Fitting a nanobody to a thioredoxin domain-containing protein

The surface covered by this nanobody, on a thioredoxin domain-containing protein, was formed by a helix near the start of the chain, part of a second helix, neighboring strands with their connecting loop, and a little of the tail. It mixed glutamines and charged residues with hydrophobic side chains.

The target sequence: MKKITSPAEFQVSIQSSNLIVAVFKADWCSDCKFIDPFMPEVEAKYEGRLTLIEVDVDQVGDVSQEQNILGIPSFVAYTDGRELVRFVNKLRKSREEIEDFLNKALDVYHTLHDTPETRDTL

The starting nanobody: EVQLVESGGGVVQPGGSLRLSCAASGFTDNNYNMYWYRQAAGIERELIATILSSGTTAYVDSVKGRFTISRDNSENTMYLQMNSLRAEDTGLYYCARGPARNSGKKYWGQGTLVTVSS

Predicted starting complex, target first:
Amino acid sequence: MKKITSPAEFQVSIQSSNLIVAVFKADWCSDCKFIDPFMPEVEAKYEGRLTLIEVDVDQVGDVSQEQNILGIPSFVAYTDGRELVRFVNKLRKSREEIEDFLNKALDVYHTLHDTPETRDTL
Amino acid sequence: EVQLVESGGGVVQPGGSLRLSCAASGFTDNNYNMYWYRQAAGIERELIATILSSGTTAYVDSVKGRFTISRDNSENTMYLQMNSLRAEDTGLYYCARGPARNSGKKYWGQGTLVTVSS
């Protein structure tokens, strides 16, 4: 998972026409440590369909403030520099809940970038 | 009515320089980011540089060291200084502006054409 090291790097990353999902977390966060064991498998499962990027809220705190992240771990989906959907709260998140969110993000993304008929009507 | 207008495009030889301008009008926000994109024939528009509301800048690798983005808030104008131009820099250059929080719409200019030919 690519680590974001500055607000400018964050902004460059989310301008991609691909589906980008930012994972807001911190090393001290116990609920973040809860997801760490299974996140590599989640990343591998979605390889080629979306890209996960990691945002450490302590190292790039300006990003989490600007994006109104009110709790961690949290997930926000972007494409073309625009937020699509978010899964933001301070509650512990299960693998199933995270994958449900990623599937929702994919559904929204494909509606915007899908077949020529769908794309032409947007 | 908000508007972004690019200017400064033209024809230049390889190794030459151009300075693009992006004049903004009608905007009322003060916490925004600005962007330069380029579009070569037959490909998607690509981000090349950004300047954040804080003044922090970033560039894609293909232009880093050759291009410089800057902003003059008193003139509501963003600039792109392009040096050491190459044939692959040919394209339509757009400025864009959006809120620092990425939940809102980006606004686009009409583009200014840069042609680098020997």
């Amino acid at each position: 998972m690519k680590k974001i090291t500055s607000p400018a790097e964050f902004q460059v990353s989310i301008q991609s026409s691909n589906l980008i999902v930012a994972v807001f977390k911190a090393d001290w966060c116990s609920d973040c440590k809860f997801i760490d064991p299974f996140m590599p498998e989640v990343e591998a499962k979605y390889e080629g369909r979306l890209t996960l990027i990691e945002v450490d809220v302590d190292q790039v705190g300006d990003v989490s403030q600007e994006q109104n992240i009110l709790g961690i771990p949290s997930f926000v989906a972007y494409t073309d520099g625009r937020e699509l959907v978010r899964f933001v709260n301070k509650l512990r998140k299960s693998r199933e809940e995270i994958e449900d969110f990623l599937n929702k993000a994919l559904d929204v993304y494909h509606t915007l970038h899908d077949t020529p008929e769908t794309r032409d009507t947007l | 009515e908000v508007q972004l207008v690019e200017s400064g495009g033209g024809v230049v030889q390889p190794g030459g320089s151009l300075r693009l301008s992006c004049a903004a009008s009608g905007f009322t926000d003060n916490n925004y980011n600005m962007y330069w994109y380029r579009q070569a024939a037959g490909i998607e528009r690509e981000l090349i540089a950004t300047i954040l509301s804080s003044g922090t800048t970033a560039y894609v690798d293909s232009v880093k060291g050759r291009f410089t983005i800057s902003r003059d808030n008193s003139e509501n104008t963003m600039y792109l200084q392009m040096n050491s131009l190459r044939a692959e820099d040919t394209g339509l250059y757009y400025c864009a502006r959006g809120p620092a929080r990425n939940s809102g719409k980006k606004y686009w200019g009409q583009g200014t054409l840069v042609t680098v030919s020997s």

All structures and outcomes here came from computational prediction, and none was confirmed by experiment. Residues are numbered sequentially along each chain, without an antibody numbering scheme. Each mutant was made from the incumbent, the best nanobody so far, and compared with it.

The first mutant combined Tyr35Ser in CDR1 with Asn102His in CDR3, the nanobody's first and third binding loops. The starting design could not be placed reliably on the target, so none of its residues had assignable contacts. Predicted affinity decreased. The mutant's placement was also uncertain, leaving no structural explanation.

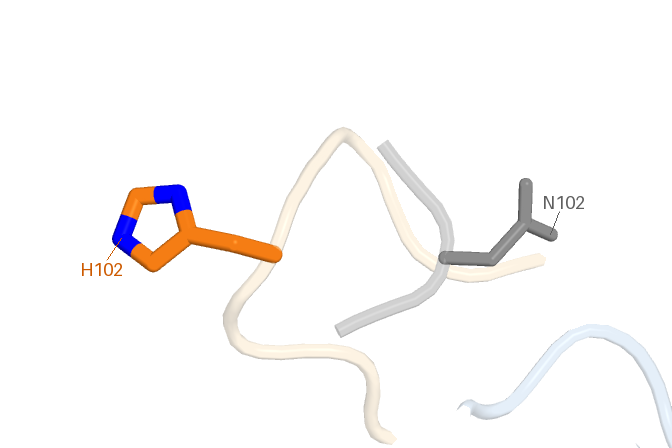
Asn102His is shown with the old binder laid onto the new pose, the old side chain gray and the new one orange; target residues, blue in close-ups, are too distant to be drawn here. The close-ups each come from a single predicted structure, whose polar contacts are dashed; the discussion ignores those that don't recur across predictions.

Ser103Arg put a long, positive side chain in place of a small CDR3 residue with no known partner. Predicted binding was about the same, and the change was not kept. Arg103 lay against the target's Glu83 and formed a salt bridge with it, but also came near the target's Arg86. Attraction and repulsion may have roughly canceled.

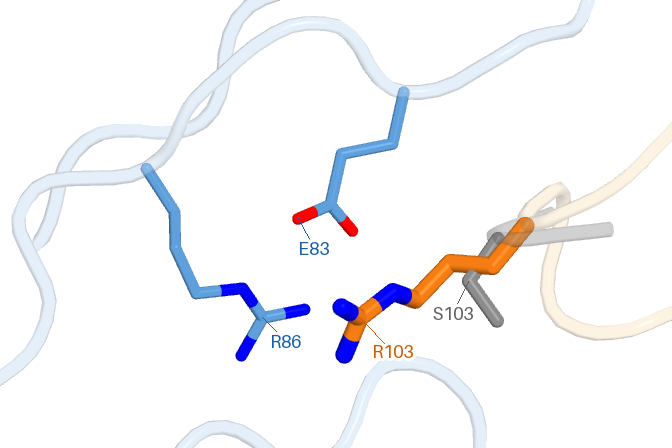
Ser103Arg is shown with the target's Glu83 and Arg86.

Asn102Trp and Lys106Arg altered two CDR3 residues whose contacts were likewise unknown. The pair came out behind in the prediction. Tryptophan added bulk while arginine preserved the charge, but without a dependable pose or separate tests, neither could be blamed.

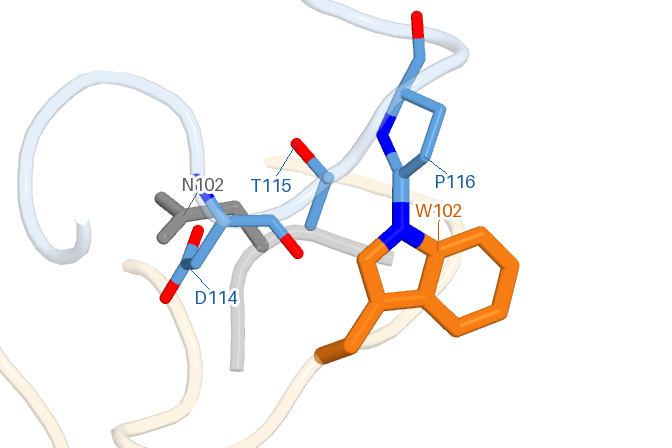
Asn102Trp appears with the target's Asp114, Thr115 and Pro116, the old binder laid onto the new pose.

Asn102His was next paired with Ser103Lys, in the same unplaced loop. Predicted binding was weaker. No trustworthy arrangement of the two proteins emerged to explain why.

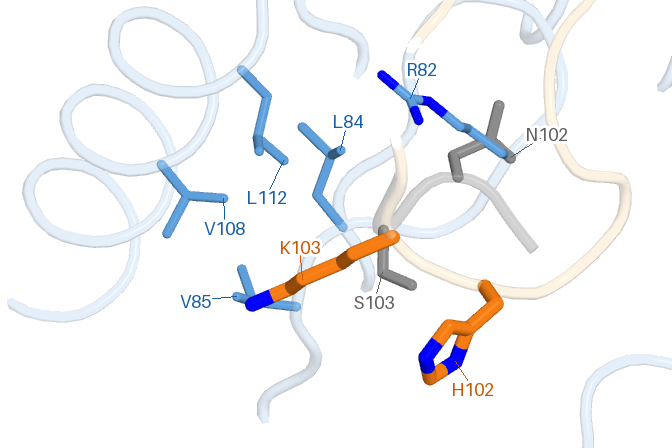
Asn102His and Ser103Lys appear with target residues including Arg82, Leu84 and Val85, the old binder laid onto the new pose.

Asn102Gly removed the asparagine side chain, whose partners were still undefined. This was predicted to be damaging. The pose remained unresolved, though losing the amide or loosening the loop could have been responsible.

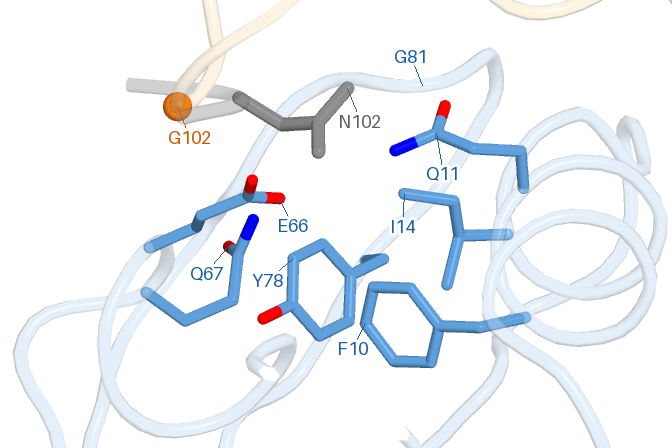
Asn102Gly is shown among target residues including Gln11, Ile14, Gln67 and Tyr78.

Tyr35Thr exchanged the CDR1 aromatic ring, also without assigned contacts, for a short, branched side chain. The mutant came out behind in the prediction, and the starting design remained the incumbent. There were no reliable contacts to inspect, but together with the earlier serine mutant, the result hinted that small polar residues suited this position poorly.

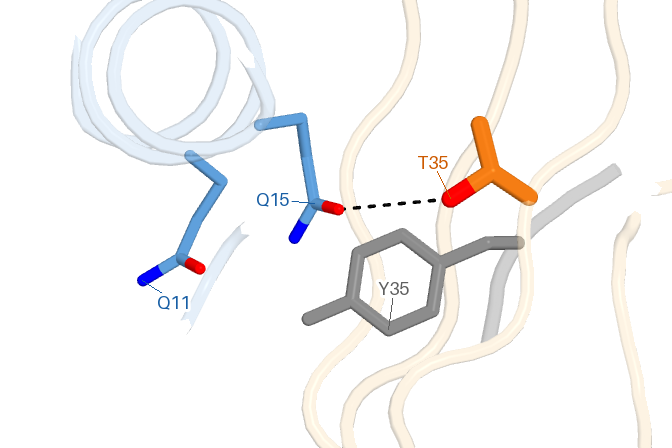
Tyr35Thr is shown with the target's Gln11 and Gln15.

Tyr35Phe removed only the hydroxyl from that same tyrosine. Predicted affinity increased, and this mutant became the incumbent. The nanobody now had a well-defined pose, with Phe35 resting against Gln15 on the target's first helix. The position seemed to favor a ring without a hydroxyl, perhaps because that group crowded the interface or was costly to bury.

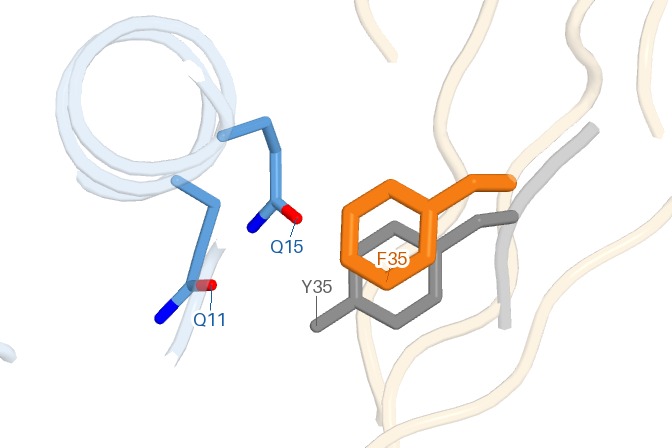
Tyr35Phe is shown with the target's Gln11 and Gln15.

With Phe35 carried forward, Asn102Leu replaced an amide with a hydrocarbon of similar size. In the incumbent, Asn102 hydrogen-bonded to the target's Gln11, Gln67 and Gly81 backbone, and nestled against its Ile14 and Tyr78. Its own backbone also paired with that of the target's Glu83. Predicted binding was far weaker, and the pose became uncertain. Leucine cannot make side-chain hydrogen bonds, which suggested that filling the space was not enough.

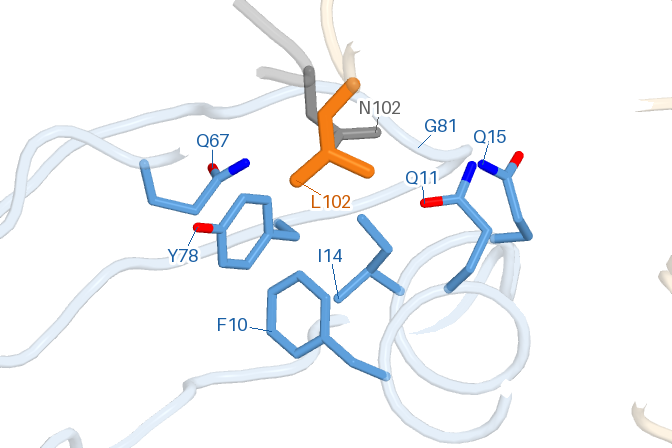
Asn102Leu is shown among target residues including Gln11, Ile14, Gln67, Tyr78 and Gly81.

Asn102Gly with Gly104Phe removed that hydrogen-bonding side chain and added a ring where glycine had just grazed the target's Arg82. The mutant fell far behind in the prediction and had no dependable pose. Lost hydrogen bonds, new crowding or both could have accounted for it.

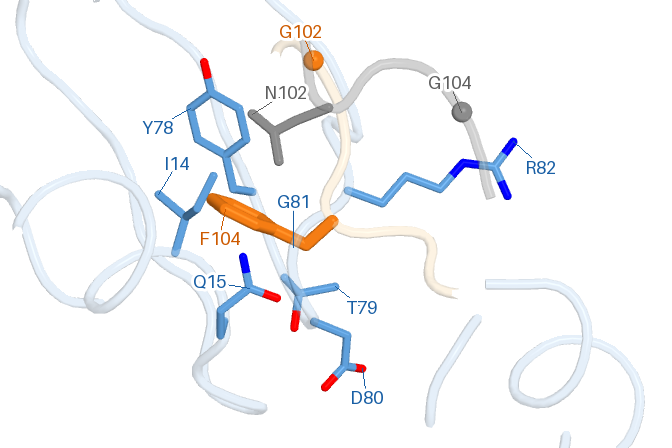
Asn102Gly and Gly104Phe are laid onto the incumbent's pose, with target residues including Ile14, Tyr78, Gly81 and Arg82.

Ala100Gly took a methyl group from a CDR3 residue that leaned on the target's Glu66 and hydrogen-bonded through its backbone to the target's Gln67. Predicted affinity decreased sharply, and the nanobody could no longer be placed reliably. Glycine can still make backbone hydrogen bonds, so lost packing or extra flexibility seemed the likelier cause.

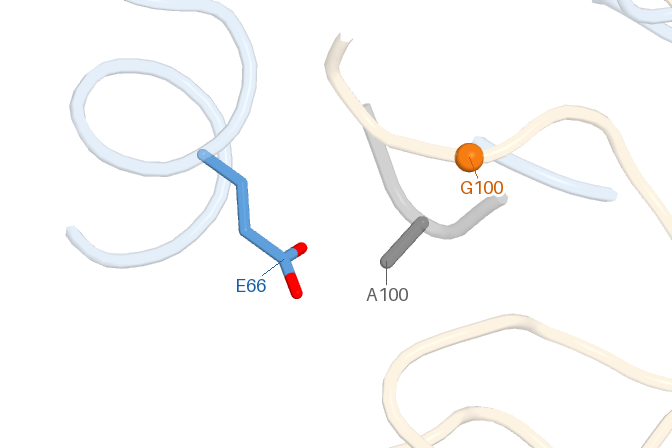
Ala100Gly is laid onto the incumbent's pose beside the target's Glu66.

Leu52Glu came together with Arg101Lys. Leu52, in CDR2, covered the target's Pro7, Ala8 and Gln11, while Arg101, in CDR3, made a backbone hydrogen bond to the target's Gln67 and sat near its positively charged Arg86. The combination was predicted to be highly damaging and left no clear pose. Placing a carboxylate on a largely nonpolar patch was a plausible cause, although the lysine's share could not be separated.

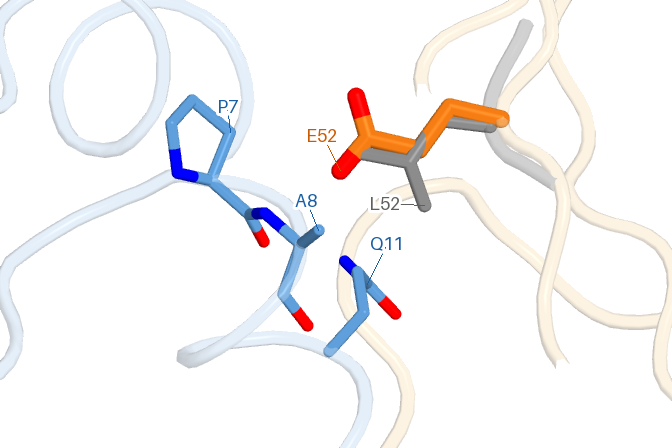
Leu52Glu is laid onto the incumbent's pose with the target's Pro7, Ala8, Gln11 and Glu66.

Ala58Leu enlarged a CDR2 residue that sat against the target's Ala8, while Asn102Thr shortened the residue linking the target's Gln11 and Gln67. Predicted binding was much weaker, with no settled placement. Threonine is polar but probably could not reproduce the amide's reach, and leucine may have been too large for the alanine's space.

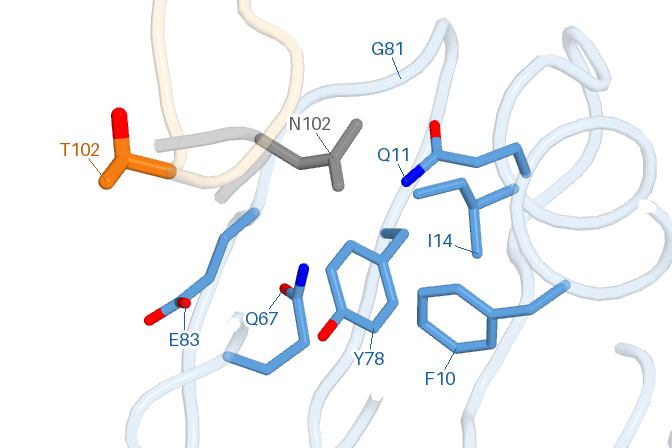
Asn102Thr is shown among target residues including Gln11, Gln67, Tyr78 and Glu83.

Gly104Trp put the largest side chain at a position that had only brushed the target's Arg82. Predicted affinity decreased steeply, and the pose was no longer reliable. So slight a contact did not explain the loss. The loop may have needed glycine's backbone freedom, or lacked room for a side chain there.

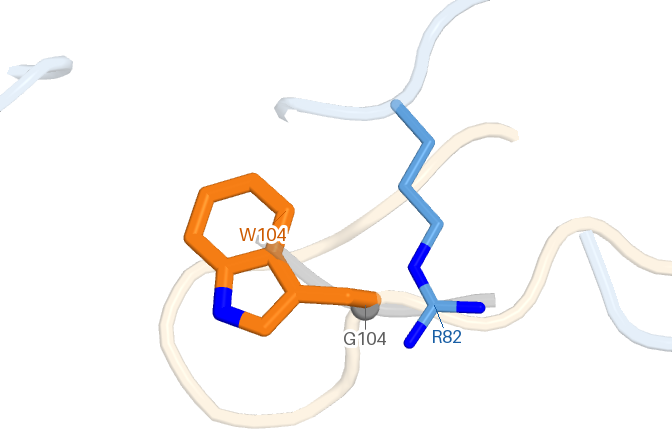
Gly104Trp is laid onto the incumbent's pose beside the target's Arg82.

Asn102Ile introduced a branched hydrocarbon where asparagine had touched the target's Ile14 and Tyr78 amid its hydrogen bonds. It came out far behind in the prediction, without a credible pose. As with leucine, hydrophobic character apparently could not make up for the missing amide.

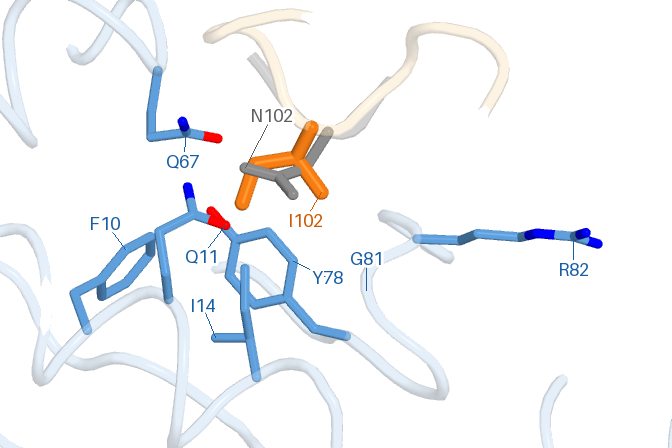
Asn102Ile is shown among target residues including Gln11, Ile14, Gln67 and Tyr78.

Leu52Lys and Lys105Leu changed the leucine over the target's Pro7, Ala8 and Gln11 and a CDR3 lysine in faint contact with its Thr121 and Leu122. Predicted binding was far weaker, and the placement became doubtful. Both charges had now fared badly at position 52, consistent with a nonpolar preference, but each had arrived with a second change.

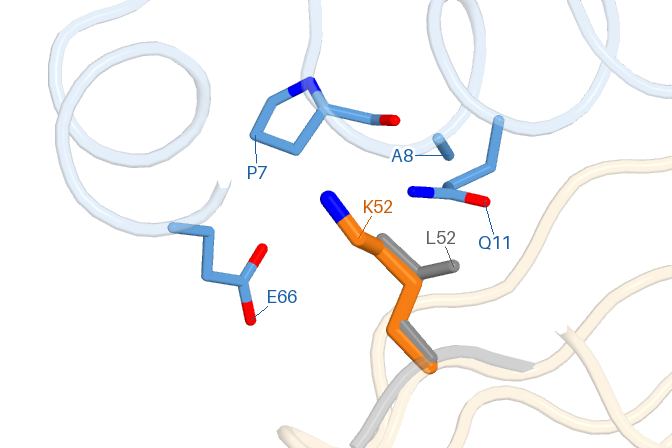
Leu52Lys is laid onto the incumbent's pose with the target's Pro7, Ala8, Gln11 and Glu66.

Gly104Ser with Lys105Leu altered neighbors that only skimmed the target, at Arg82 and at Thr121 and Leu122 respectively. The pair was predicted to be severely damaging and gave no reliable contacts. Even a small side chain at position 104 may have disturbed the loop, or the lysine may have mattered more than its light contacts implied.

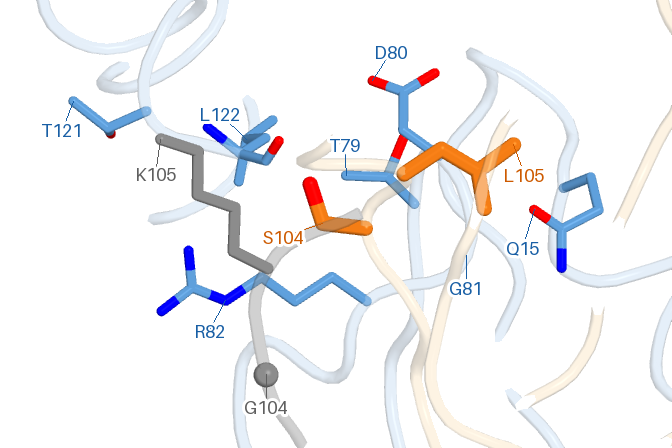
Gly104Ser and Lys105Leu are laid onto the incumbent's pose, with target residues including Arg82, Thr121 and Leu122.

Asn102Tyr placed a phenol ring where the amide had bonded to the target's Gln11, Gln67 and Gly81. A large decrease in predicted affinity followed, along with an uncertain pose. Tyrosine can form hydrogen bonds, but its hydroxyl probably reached too far to meet the same partners.

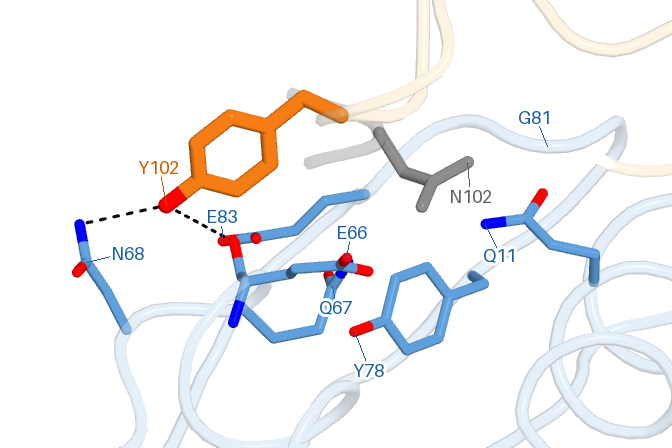
Asn102Tyr is shown among target residues including Gln11, Gln67, Tyr78 and Gly81.

Thr56Ser was combined with Arg101Gln. Thr56, in CDR2, made only glancing contact with the target's Ala8, while Arg101 bonded through its backbone to the target's Gln67 and lay near its Arg86. Predicted binding was far stronger, and this mutant became the incumbent. Ser56 kept the same marginal contact, and Gln101 settled against the target's Glu66, although the backbone bond from position 101 was no longer seen. Relief of repulsion from Arg86 was a likely reason, and one that the earlier lysine would not have offered, but neither change was tested alone.

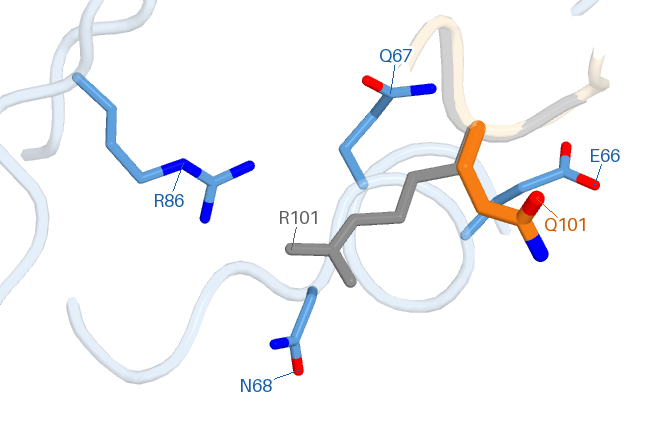
Arg101Gln is shown with the target's Glu66, Gln67, Asn68 and Arg86.

That mutant was the best of the series. Carrying Tyr35Phe, Thr56Ser and Arg101Gln, it came out far ahead of the start in the prediction and had a confidently modeled interface.

Its sequence: EVQLVESGGGVVQPGGSLRLSCAASGFTDNNYNMFWYRQAAGIERELIATILSSGSTAYVDSVKGRFTISRDNSENTMYLQMNSLRAEDTGLYYCARGPAQNSGKKYWGQGTLVTVSS

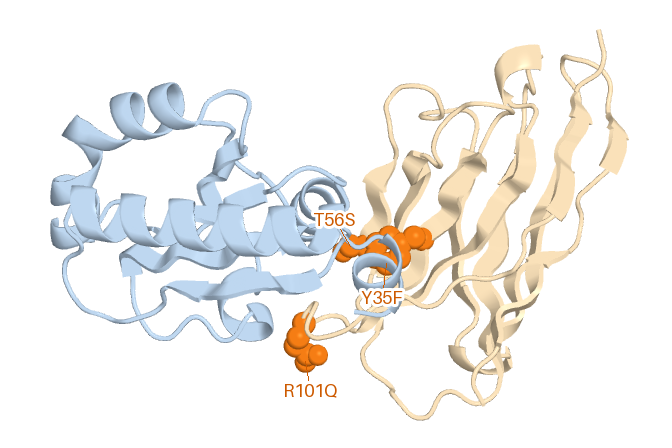
The whole final complex is shown with the target pale blue, the nanobody pale orange and the side chains that differ from the start as orange spheres.

Along the target's first helix, the predictions favored nonpolar side chains: the nanobody's Leu52 over Pro7, Ala8 and Gln11, its Ala58 against Ala8, its framework Leu47 against Val12 and Gln15, and its Phe35 against Gln15. Hydrogen bonds accompanied this packing, from the nanobody's Asn31, Asn33 and Lys106 to the target's Glu66, Gln11 and Gln15 respectively. Phenylalanine was preferred to tyrosine or a small polar residue at position 35, and paired changes argued against a charge at position 52.

In CDR3, the predictions favored keeping Asn102, whose compact amide linked separate parts of the target; every mutant that replaced it fell behind. They also favored alanine over glycine at position 100 and glycine at position 104. With less certainty, they supported keeping Lys105, which ended up against the target's Leu122, and using neutral glutamine at position 101 to avoid a positive charge beside the target's Arg86.